Substitutions in a nanobody against a Fusobacterium protein

The target is the dinitrogenase iron-molybdenum cofactor biosynthesis domain-containing protein from Fusobacterium.

Target sequence: MKKVVAFPTRDGVNIEKHFGHSDKFFICVIENGVVSAQGITEELEKAHGAAAKLLKEKDVNVVITGHIASTVFEAIKNNGAEIIFGAEGNIEDAIKAYIQGTIVCKGKEEYVHHYTDHSHGECCKAK

Starting nanobody, numbered sequentially along the chain: QVQLQESGGGLVQAGGSLRLSCAASGNISGYASLGWYRQAPGKEREFVAAIFRRGLTSYADSVKGRFTISRDNAKNTVYLQMNSLKPEDTAVYYCASPLNGYWGQGTQVTVSS

The two are predicted to dock like this:
Amino acid sequence: MKKVVAFPTRDGVNIEKHFGHSDKFFICVIENGVVSAQGITEELEKAHGAAAKLLKEKDVNVVITGHIASTVFEAIKNNGAEIIFGAEGNIEDAIKAYIQGTIVCKGKEEYVHHYTDHSHGECCKAK
Amino acid sequence: QVQLQESGGGLVQAGGSLRLSCAASGNISGYASLGWYRQAPGKEREFVAAIFRRGLTSYADSVKGRFTISRDNAKNTVYLQMNSLKPEDTAVYYCASPLNGYWGQGTQVTVSS
Repeated sequence: MKKVVAFPTRDGVNIEKHFGHSDKFFICVIENGVVSAQGITEELEKAHGAAAKLLKEKDVNVVITGHIASTVFEAIKNNGAEIIFGAEGNIEDAIKAYIQGTIVCKGKEEYVHHYTDHSHGECCKAK
Repeated sequence: QVQLQESGGGLVQAGGSLRLSCAASGNISGYASLGWYRQAPGKEREFVAAIFRRGLTSYADSVKGRFTISRDNAKNTVYLQMNSLKPEDTAVYYCASPLNGYWGQGTQVTVSS
């Protein structure tokens, strides 16, 4: 069984806590519990829908992420990909957990967020 | 761009050992892992082993227990220690990060019976 798994990232090492803060993906191919290929994508274009487009172009079946905007979540679901929420930390640890079947998908209500177009930065004002 | 250069191939008798090296240069901060792939005459290229920046390793079933992948970060070099070699291990071995499109030129390993 072949899975193409993507992790939103900036440093190629850690999963970004918020999908929208990432500028690239770590992608790996997992076949029968073995990572048979891996790589880091080019940086995302600063265009609406760029993330979902890149994921589709790379034939991604599974996205493992932390928090995510609802519009991006729906775009990825429309590609037909599975989404696992609430992951954090090191990508290599997440790959191991995914292969072992111990990775936990957290609740959609906590990790999928609705934002207005003009207020996304306002939702993050605690910074 | 990343450039990959393999070395360490050669002729060895069955049961013997070889150690392959892959020296990486260029913008190496952009890759998270390197792997070894091999292609025997008349066959498709197949995965052998990979190592990630934090030490996660992955091996094809056909080489588990015989091959060991390791890394020297100071030298930007990945190694493949191949023990208990068999004639079916005969192939050109490539160092690669295939989803990024980076491939070495390959090194020949020949295992005689």

All structures and changes in binding described here are computed predictions, and none has been confirmed by measurement.

1. Relative to the running best, here the starting nanobody, Ala32→Asn in CDR1 is predicted to bind better. The alanine lies against the target's Phe26 and Ile40, whereas the asparagine keeps only the contact with Phe26. Asparagine is larger and brings an amide that can donate and accept hydrogen bonds, but it forms none with the target in this model, so the contacts do not explain the gain. Asn32 is carried forward.

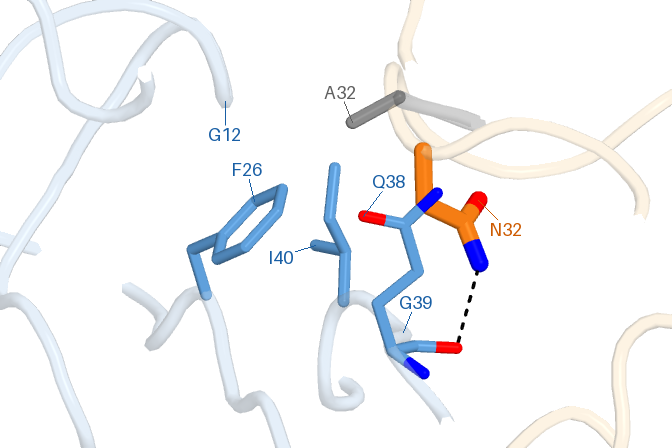
Ala32→Asn, with the old side chain in gray, the new one in orange, and target residues including Phe26, Gln38 and Ile40 in blue. In every panel, a dashed line is a polar contact in that particular model; the text goes by what most predictions agree on, which may be fewer bonds.

2. The Asn32→Ser form of the binder is expected to grip the target less tightly. Asparagine rests on the target's Phe26, while the serine design cannot be placed on the target with confidence. Both side chains are polar, so the loss suggests that polarity alone is not enough at this CDR1 position and that size may matter. Asn32 stays.

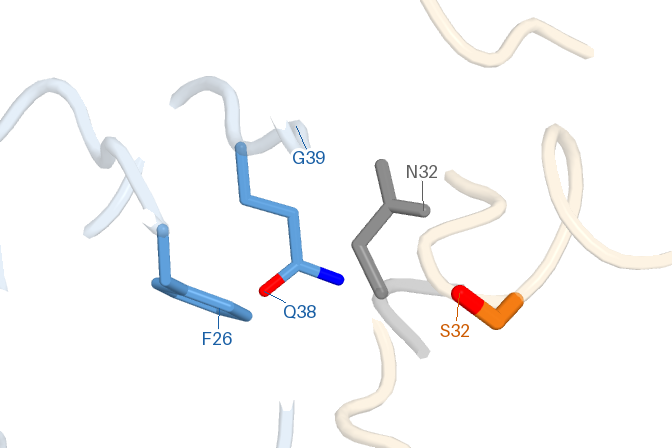
Asn32→Ser, with the variant laid onto the earlier design's pose beside target Phe26, Gln38 and Gly39.

3. Against the running best, Asn100→Trp in CDR3 likely loses heavily on predicted binding. The asparagine makes a hydrogen bond to the backbone of the target's Ile40, and with tryptophan no reliable binding arrangement emerges. A bond to the main chain requires a close, well-aimed approach, which a small amide probably manages more easily than a bulky indole ring. The binder keeps Asn100.

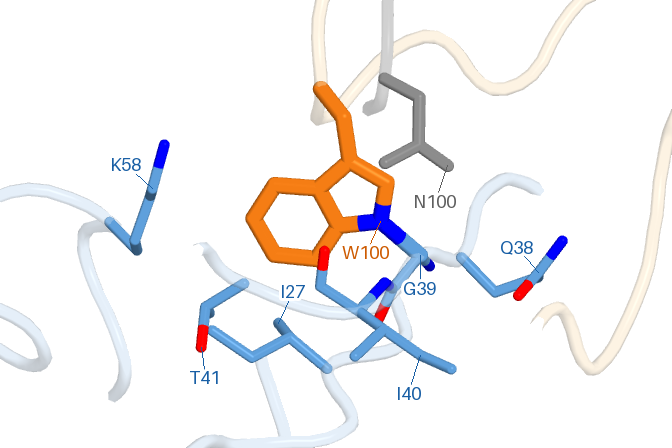
Asn100→Trp, shown with target residues including Ile27, Ile40, Thr41 and Lys58.

4. The computed outcome of Ser58→Thr in CDR2 is a large loss of binding to the target. The serine sits against the target's Val35, a strand residue, and hydrogen-bonds to its backbone. The threonine design has no dependable pose to compare. Since threonine retains the hydroxyl and adds only a methyl group, a reasonable inference is that the branch crowds the site or turns the hydroxyl away from its partner. Ser58 is retained.

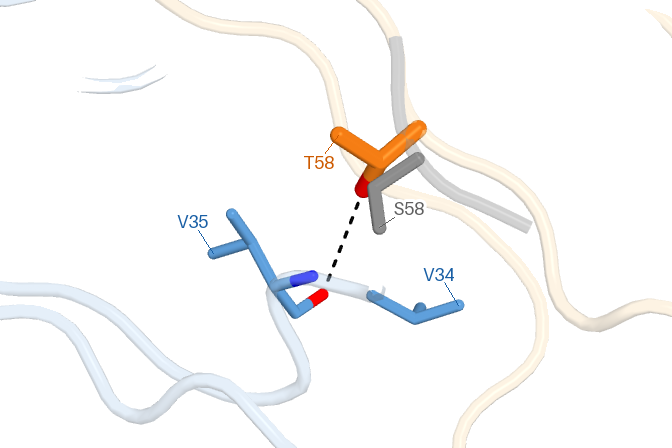
Ser58→Thr beside target Val34 and Val35.

5. Arg54→Tyr in CDR2 probably impairs binding, according to the prediction. The arginine touches the target's Asn90 and Glu92, and its backbone forms a hydrogen bond to Glu92. With tyrosine, the binder's placement becomes uncertain. A backbone bond could in principle survive the substitution, so the likelier cost is the exchange of a flexible, positive side chain for a neutral ring next to an acidic target residue. Arg54 remains.

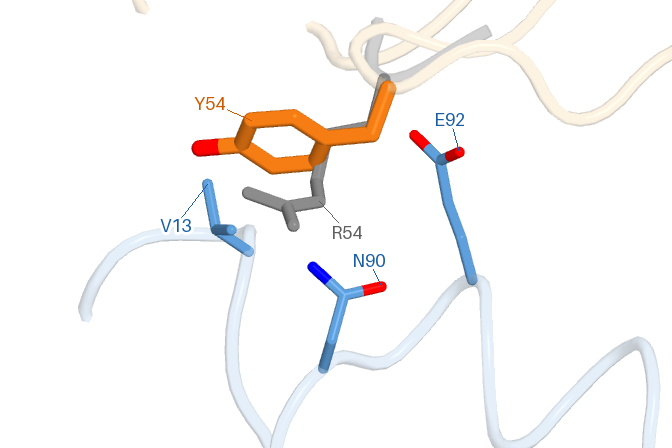
Arg54→Tyr with target Val13, Asn90 and Glu92.

6. Checked in silico, Ser58→Gly in CDR2 looks like a downgrade in binding. Glycine has no side chain with which to reproduce the serine's hydrogen bond to the backbone of target Val35, and the design yields no trustworthy complex. It may also make the binder's own backbone more flexible. Together with the threonine result, this suggests that the position needs a polar group and is particular about the shape that carries it. Ser58 stays.

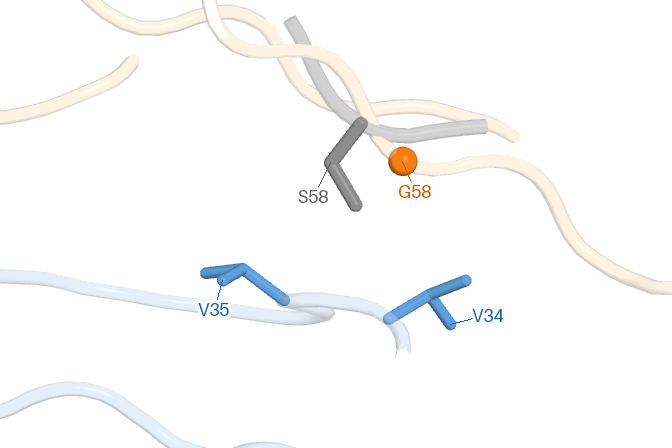
Ser58→Gly next to target Val34 and Val35.

7. Relative to the running best, Tyr59→Trp in CDR2 is predicted to bind worse. The tyrosine only grazes the target's Val34, yet the tryptophan design fails to settle into a clear pose. So slight a contact does not account for the loss. The larger ring might disturb neighboring parts of the binder, although that is conjecture. Tyr59 is kept.

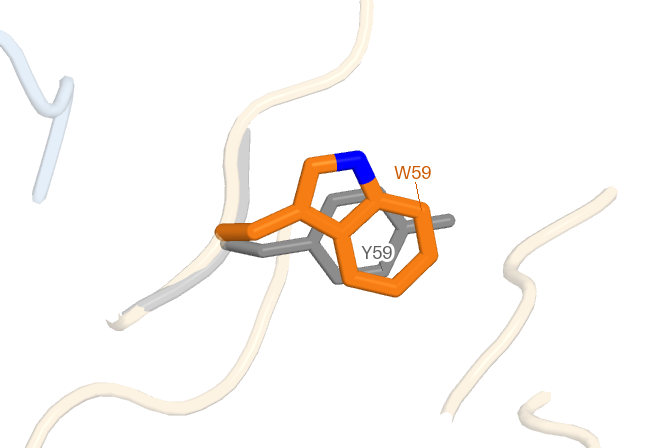
Tyr59→Trp, with no target residue near enough to be drawn.

8. The Pro98→Arg form of the binder, altered in CDR3, is expected to grip the target far less tightly. The proline makes only glancing contact with the target's Ala37, and the arginine design cannot be positioned reliably. That contact alone explains little. Proline restricts the backbone and may hold CDR3 in a useful shape, while a long, charged arginine may be hard to accommodate so close to the target's strand. Pro98 remains.

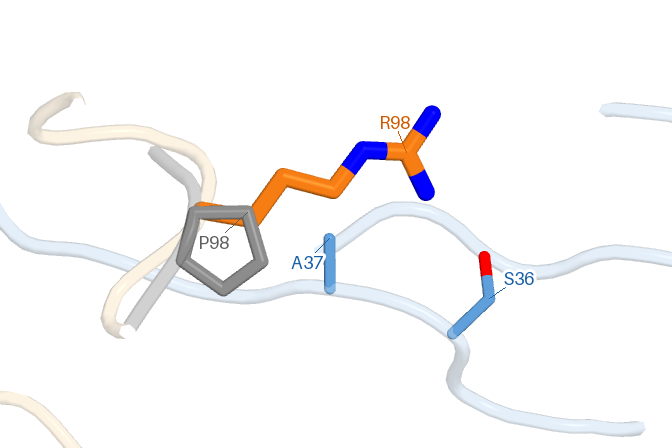
Pro98→Arg near target Ser36 and Ala37.

9. Against the running best, Phe52→Leu in CDR2 likely wins on predicted binding by a wide margin. Phenylalanine contacts the target's Phe26, Val35, Gln38, Glu92 and Ile95, of which leucine keeps only Val35 and Gln38. The gains appear in CDR1: the binder's Asn32 now hydrogen-bonds to the backbone of target Ile40, and its Ser33 lies against target Ala37 and forms a backbone-to-backbone hydrogen bond with target Gln38. Meanwhile, the binder's Arg53 and Arg54 lose their backbone bonds to target Glu92, and Arg54 leaves target Asn90. The smaller, still hydrophobic leucine plausibly lets CDR1 settle against the target's strand, a benefit that would outweigh the contacts given up. Leu52 joins Asn32 in the running best.

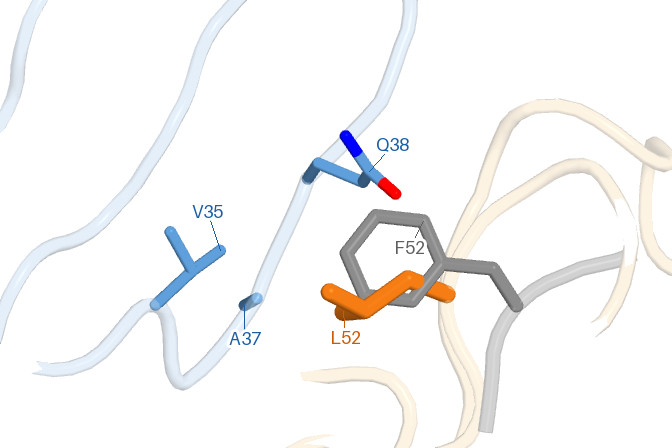
Phe52→Leu, with the old binder laid onto the new pose beside target Val35, Ala37 and Gln38.

10. The modelled outcome of Leu99→Gly in CDR3 is a large loss of binding. The leucine nestles against the target's Ile27, Ala37 and Gln38, whereas the glycine design has no well-defined place on the target. Removing the side chain probably uncovers a largely nonpolar patch on the target's strands, forfeiting the benefit of shielding it from water, and may loosen CDR3 as well. Leu99 is retained.

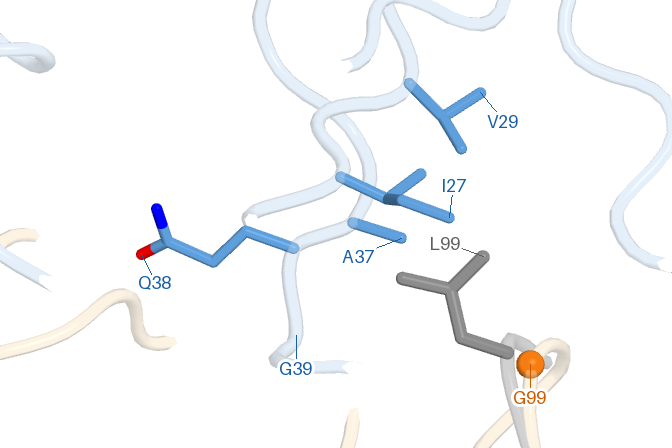
Leu99→Gly, with the variant laid onto the earlier design's pose among target residues including Ile27, Val29, Ala37 and Gln38.

11. Leu99→His is predicted to impair binding severely. In place of the leucine's fit against target Ile27, Ala37 and Gln38, there is again no convincing pose. Histidine supplies bulk, but as a flat, polar ring. Read alongside the glycine design, this suggests that filling the space is insufficient and that the patch prefers an aliphatic, hydrophobic partner. Leu99 stays.

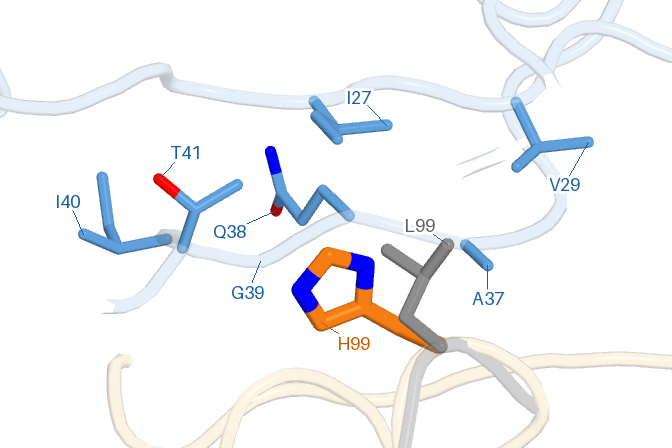
Leu99→His, with the variant laid onto the earlier design's pose near target residues including Ile27, Val29, Ala37 and Gln38.

12. Checked in silico, Ser33→Leu in CDR1 looks like a step down in binding. The serine touches target Ala37 and holds the backbone of target Gln38 through both its side chain and its own backbone. Leucine instead lies against target Gln38, Gly39 and Ile40 without those hydrogen bonds, and the binder shifts. In the new pose, the backbones of binder Ile51 and Arg53 bond to target Gln38 and Glu92, respectively, and binder Leu52 reaches Glu92. However, binder Asn32 loses its bond to target Ile40, and binder Phe47 and Arg53 part from target Val34 and Phe26, respectively. The new contacts apparently cannot replace the close pairing with the strand that a small hydroxyl side chain allows. Ser33 is kept.

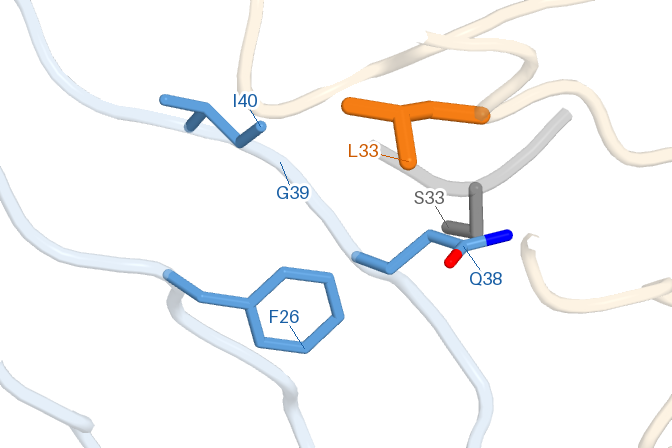
Ser33→Leu, with the old binder laid onto the new pose beside target Phe26, Gln38, Gly39 and Ile40.

13. Relative to the running best, Asn32→Gly in CDR1 is predicted to bind far worse. The asparagine's hydrogen bond to the backbone of target Ile40 disappears, and glycine makes no lasting contact in its place. The effect spreads to the binder's Ser33, which loses its contact with target Ala37 and its hydrogen bonds to target Gln38. Glycine's backbone freedom probably unsettles this stretch of the loop, so that the substitution also costs the interactions of a neighbor. Asn32 remains.

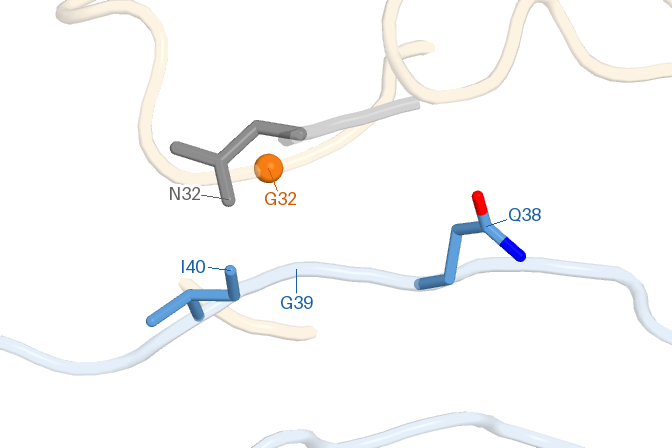
Asn32→Gly alongside target Gln38, Gly39 and Ile40.

14. The Asn32→Tyr form of the binder is expected to grip the target about as tightly as the running best. Tyrosine gives up the hydrogen bond to the backbone of target Ile40 and rests against Gly39 and Ile40 instead. The binder's Tyr31 gains a backbone-to-backbone bond with that isoleucine, its Ser33 trades packing against target Ala37 for target Gln38, and the backbone of its Leu99 bonds to target Lys58. These changes seem to cancel. Asparagine outperforms alanine, serine and glycine and is matched by tyrosine, which suggests that sufficient size matters more here than a particular chemical group. With no clear gain, Asn32 stays.

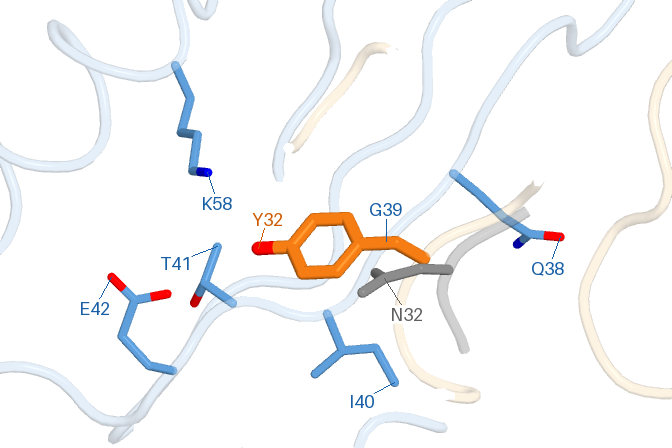
Asn32→Tyr with target residues including Gly39, Ile40 and Lys58.

15. Against the running best, Arg53→Ile in CDR2 likely wins on computed binding. The arginine lies against the target's Phe26 and Gln38, bonds to Gln38 through its backbone, and forms a salt bridge with target Glu92. Isoleucine loses the salt bridge, keeps the rest and adds contact with target Ile40. Nearby, binder Tyr31 gains a backbone-to-backbone bond with Ile40 as binder Asn32 loses its bond to that residue, and binder Ser33 comes to rest against target Gln38. A branched hydrocarbon probably suits the nonpolar surface of Phe26 and Ile40 well enough to repay the salt bridge, an interaction often worth little when exposed to water. Ile53 is carried forward.

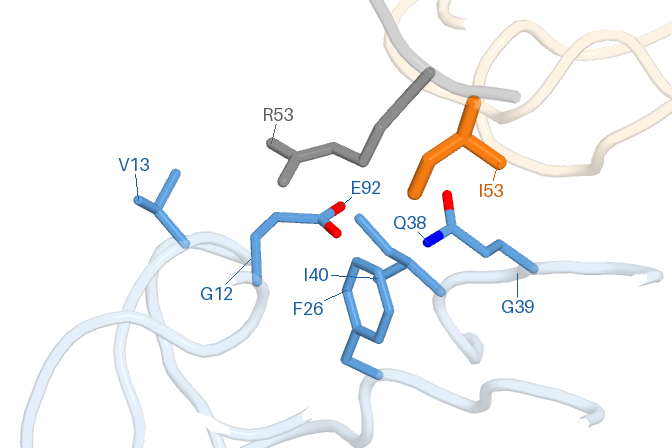
Arg53→Ile among target residues including Phe26, Gln38, Ile40 and Glu92.

16. The predicted outcome of Ser58→Asp in CDR2 is a loss of binding to the target. Like serine, aspartate hydrogen-bonds to the backbone of target Val35, and it also touches target Val34, so the contacts alone do not explain the result. One possibility is the cost of partly stripping water from a charged group beside these valines. Across the threonine, glycine and aspartate designs, the preference appears to be for a small, unbranched, neutral side chain that can make the bond. Ser58 is retained.

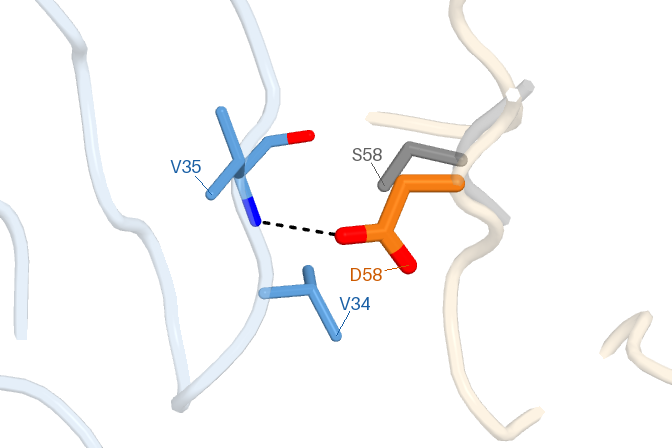
Ser58→Asp beside target Val34 and Val35.

17. Gly30→Ser in CDR1 probably makes no real difference to predicted binding. Neither residue keeps up a contact with the target. The added hydroxyl therefore has no steady partner across the interface, and the loop seems to tolerate a small side chain here. The running best keeps Gly30.

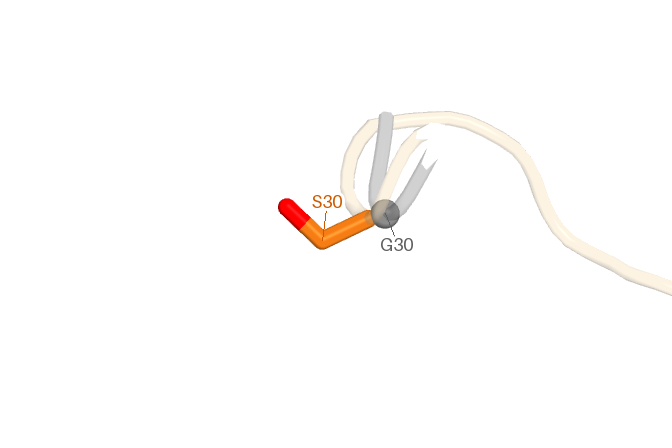
Gly30→Ser, with no target residue close enough to be shown.

The best design overall is design 15, which combines Ala32→Asn, Phe52→Leu and Arg53→Ile. It is predicted to bind far better than the starting nanobody, and its interface is modelled with confidence.

Final sequence: QVQLQESGGGLVQAGGSLRLSCAASGNISGYNSLGWYRQAPGKEREFVAAILIRGLTSYADSVKGRFTISRDNAKNTVYLQMNSLKPEDTAVYYCASPLNGYWGQGTQVTVSS

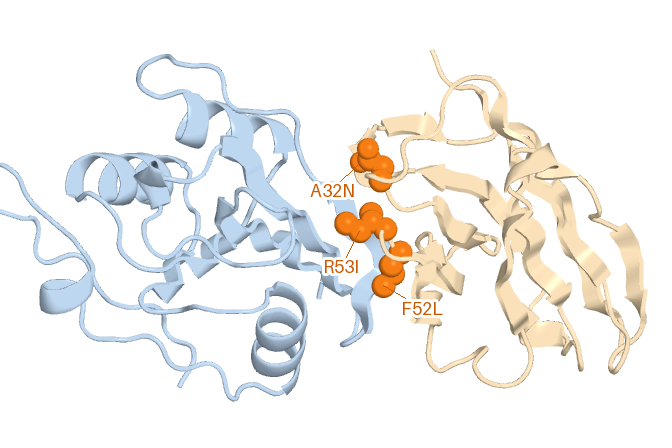
The whole final complex, with the target in pale blue, the binder in pale orange and the side chains that differ from the start as orange spheres.

The predictions favor a binder that hydrogen-bonds along the backbone of the target's strand from Val35 to Ile40. In the final design, binder Ser58 bonds to target Val35, the framework's Tyr37 to target Ser36, binder Ser33 to target Gln38, and the backbone of binder Tyr31 to target Ile40. Serine is preferred to every alternative tried at binder positions 33 and 58. Position 32 does best with asparagine, which tyrosine matches where tested. Its role may be to support the loop, since Asn32 is not among the final design's direct contacts.

Around these bonds, the predictions favor medium-sized aliphatic side chains at binder positions 52, 53 and 99. Leu52 covers target Val35, Ala37 and Gln38; Ile53 meets target Phe26, Gln38 and Ile40; and Leu99 lies on target Ile27, Val29, Ala37 and Gln38. The framework's Phe47 adds packing against target Val34 and Ser36, and binder Pro98 against target Ala37. A positive charge appears useful at the binder's Arg54, which forms the final design's salt bridge with target Glu92.

The changes to avoid in the binder, on these predictions, are glycine at 32, 58 or 99, serine at 32, branching or negative charge at 58, a polar ring at 99, tyrosine at 54, and the bulkier replacements tried at 33, 59, 98 and 100. Overall, the models favor side chains that cover the target's nonpolar patches while leaving the binder room to lie close against its strand.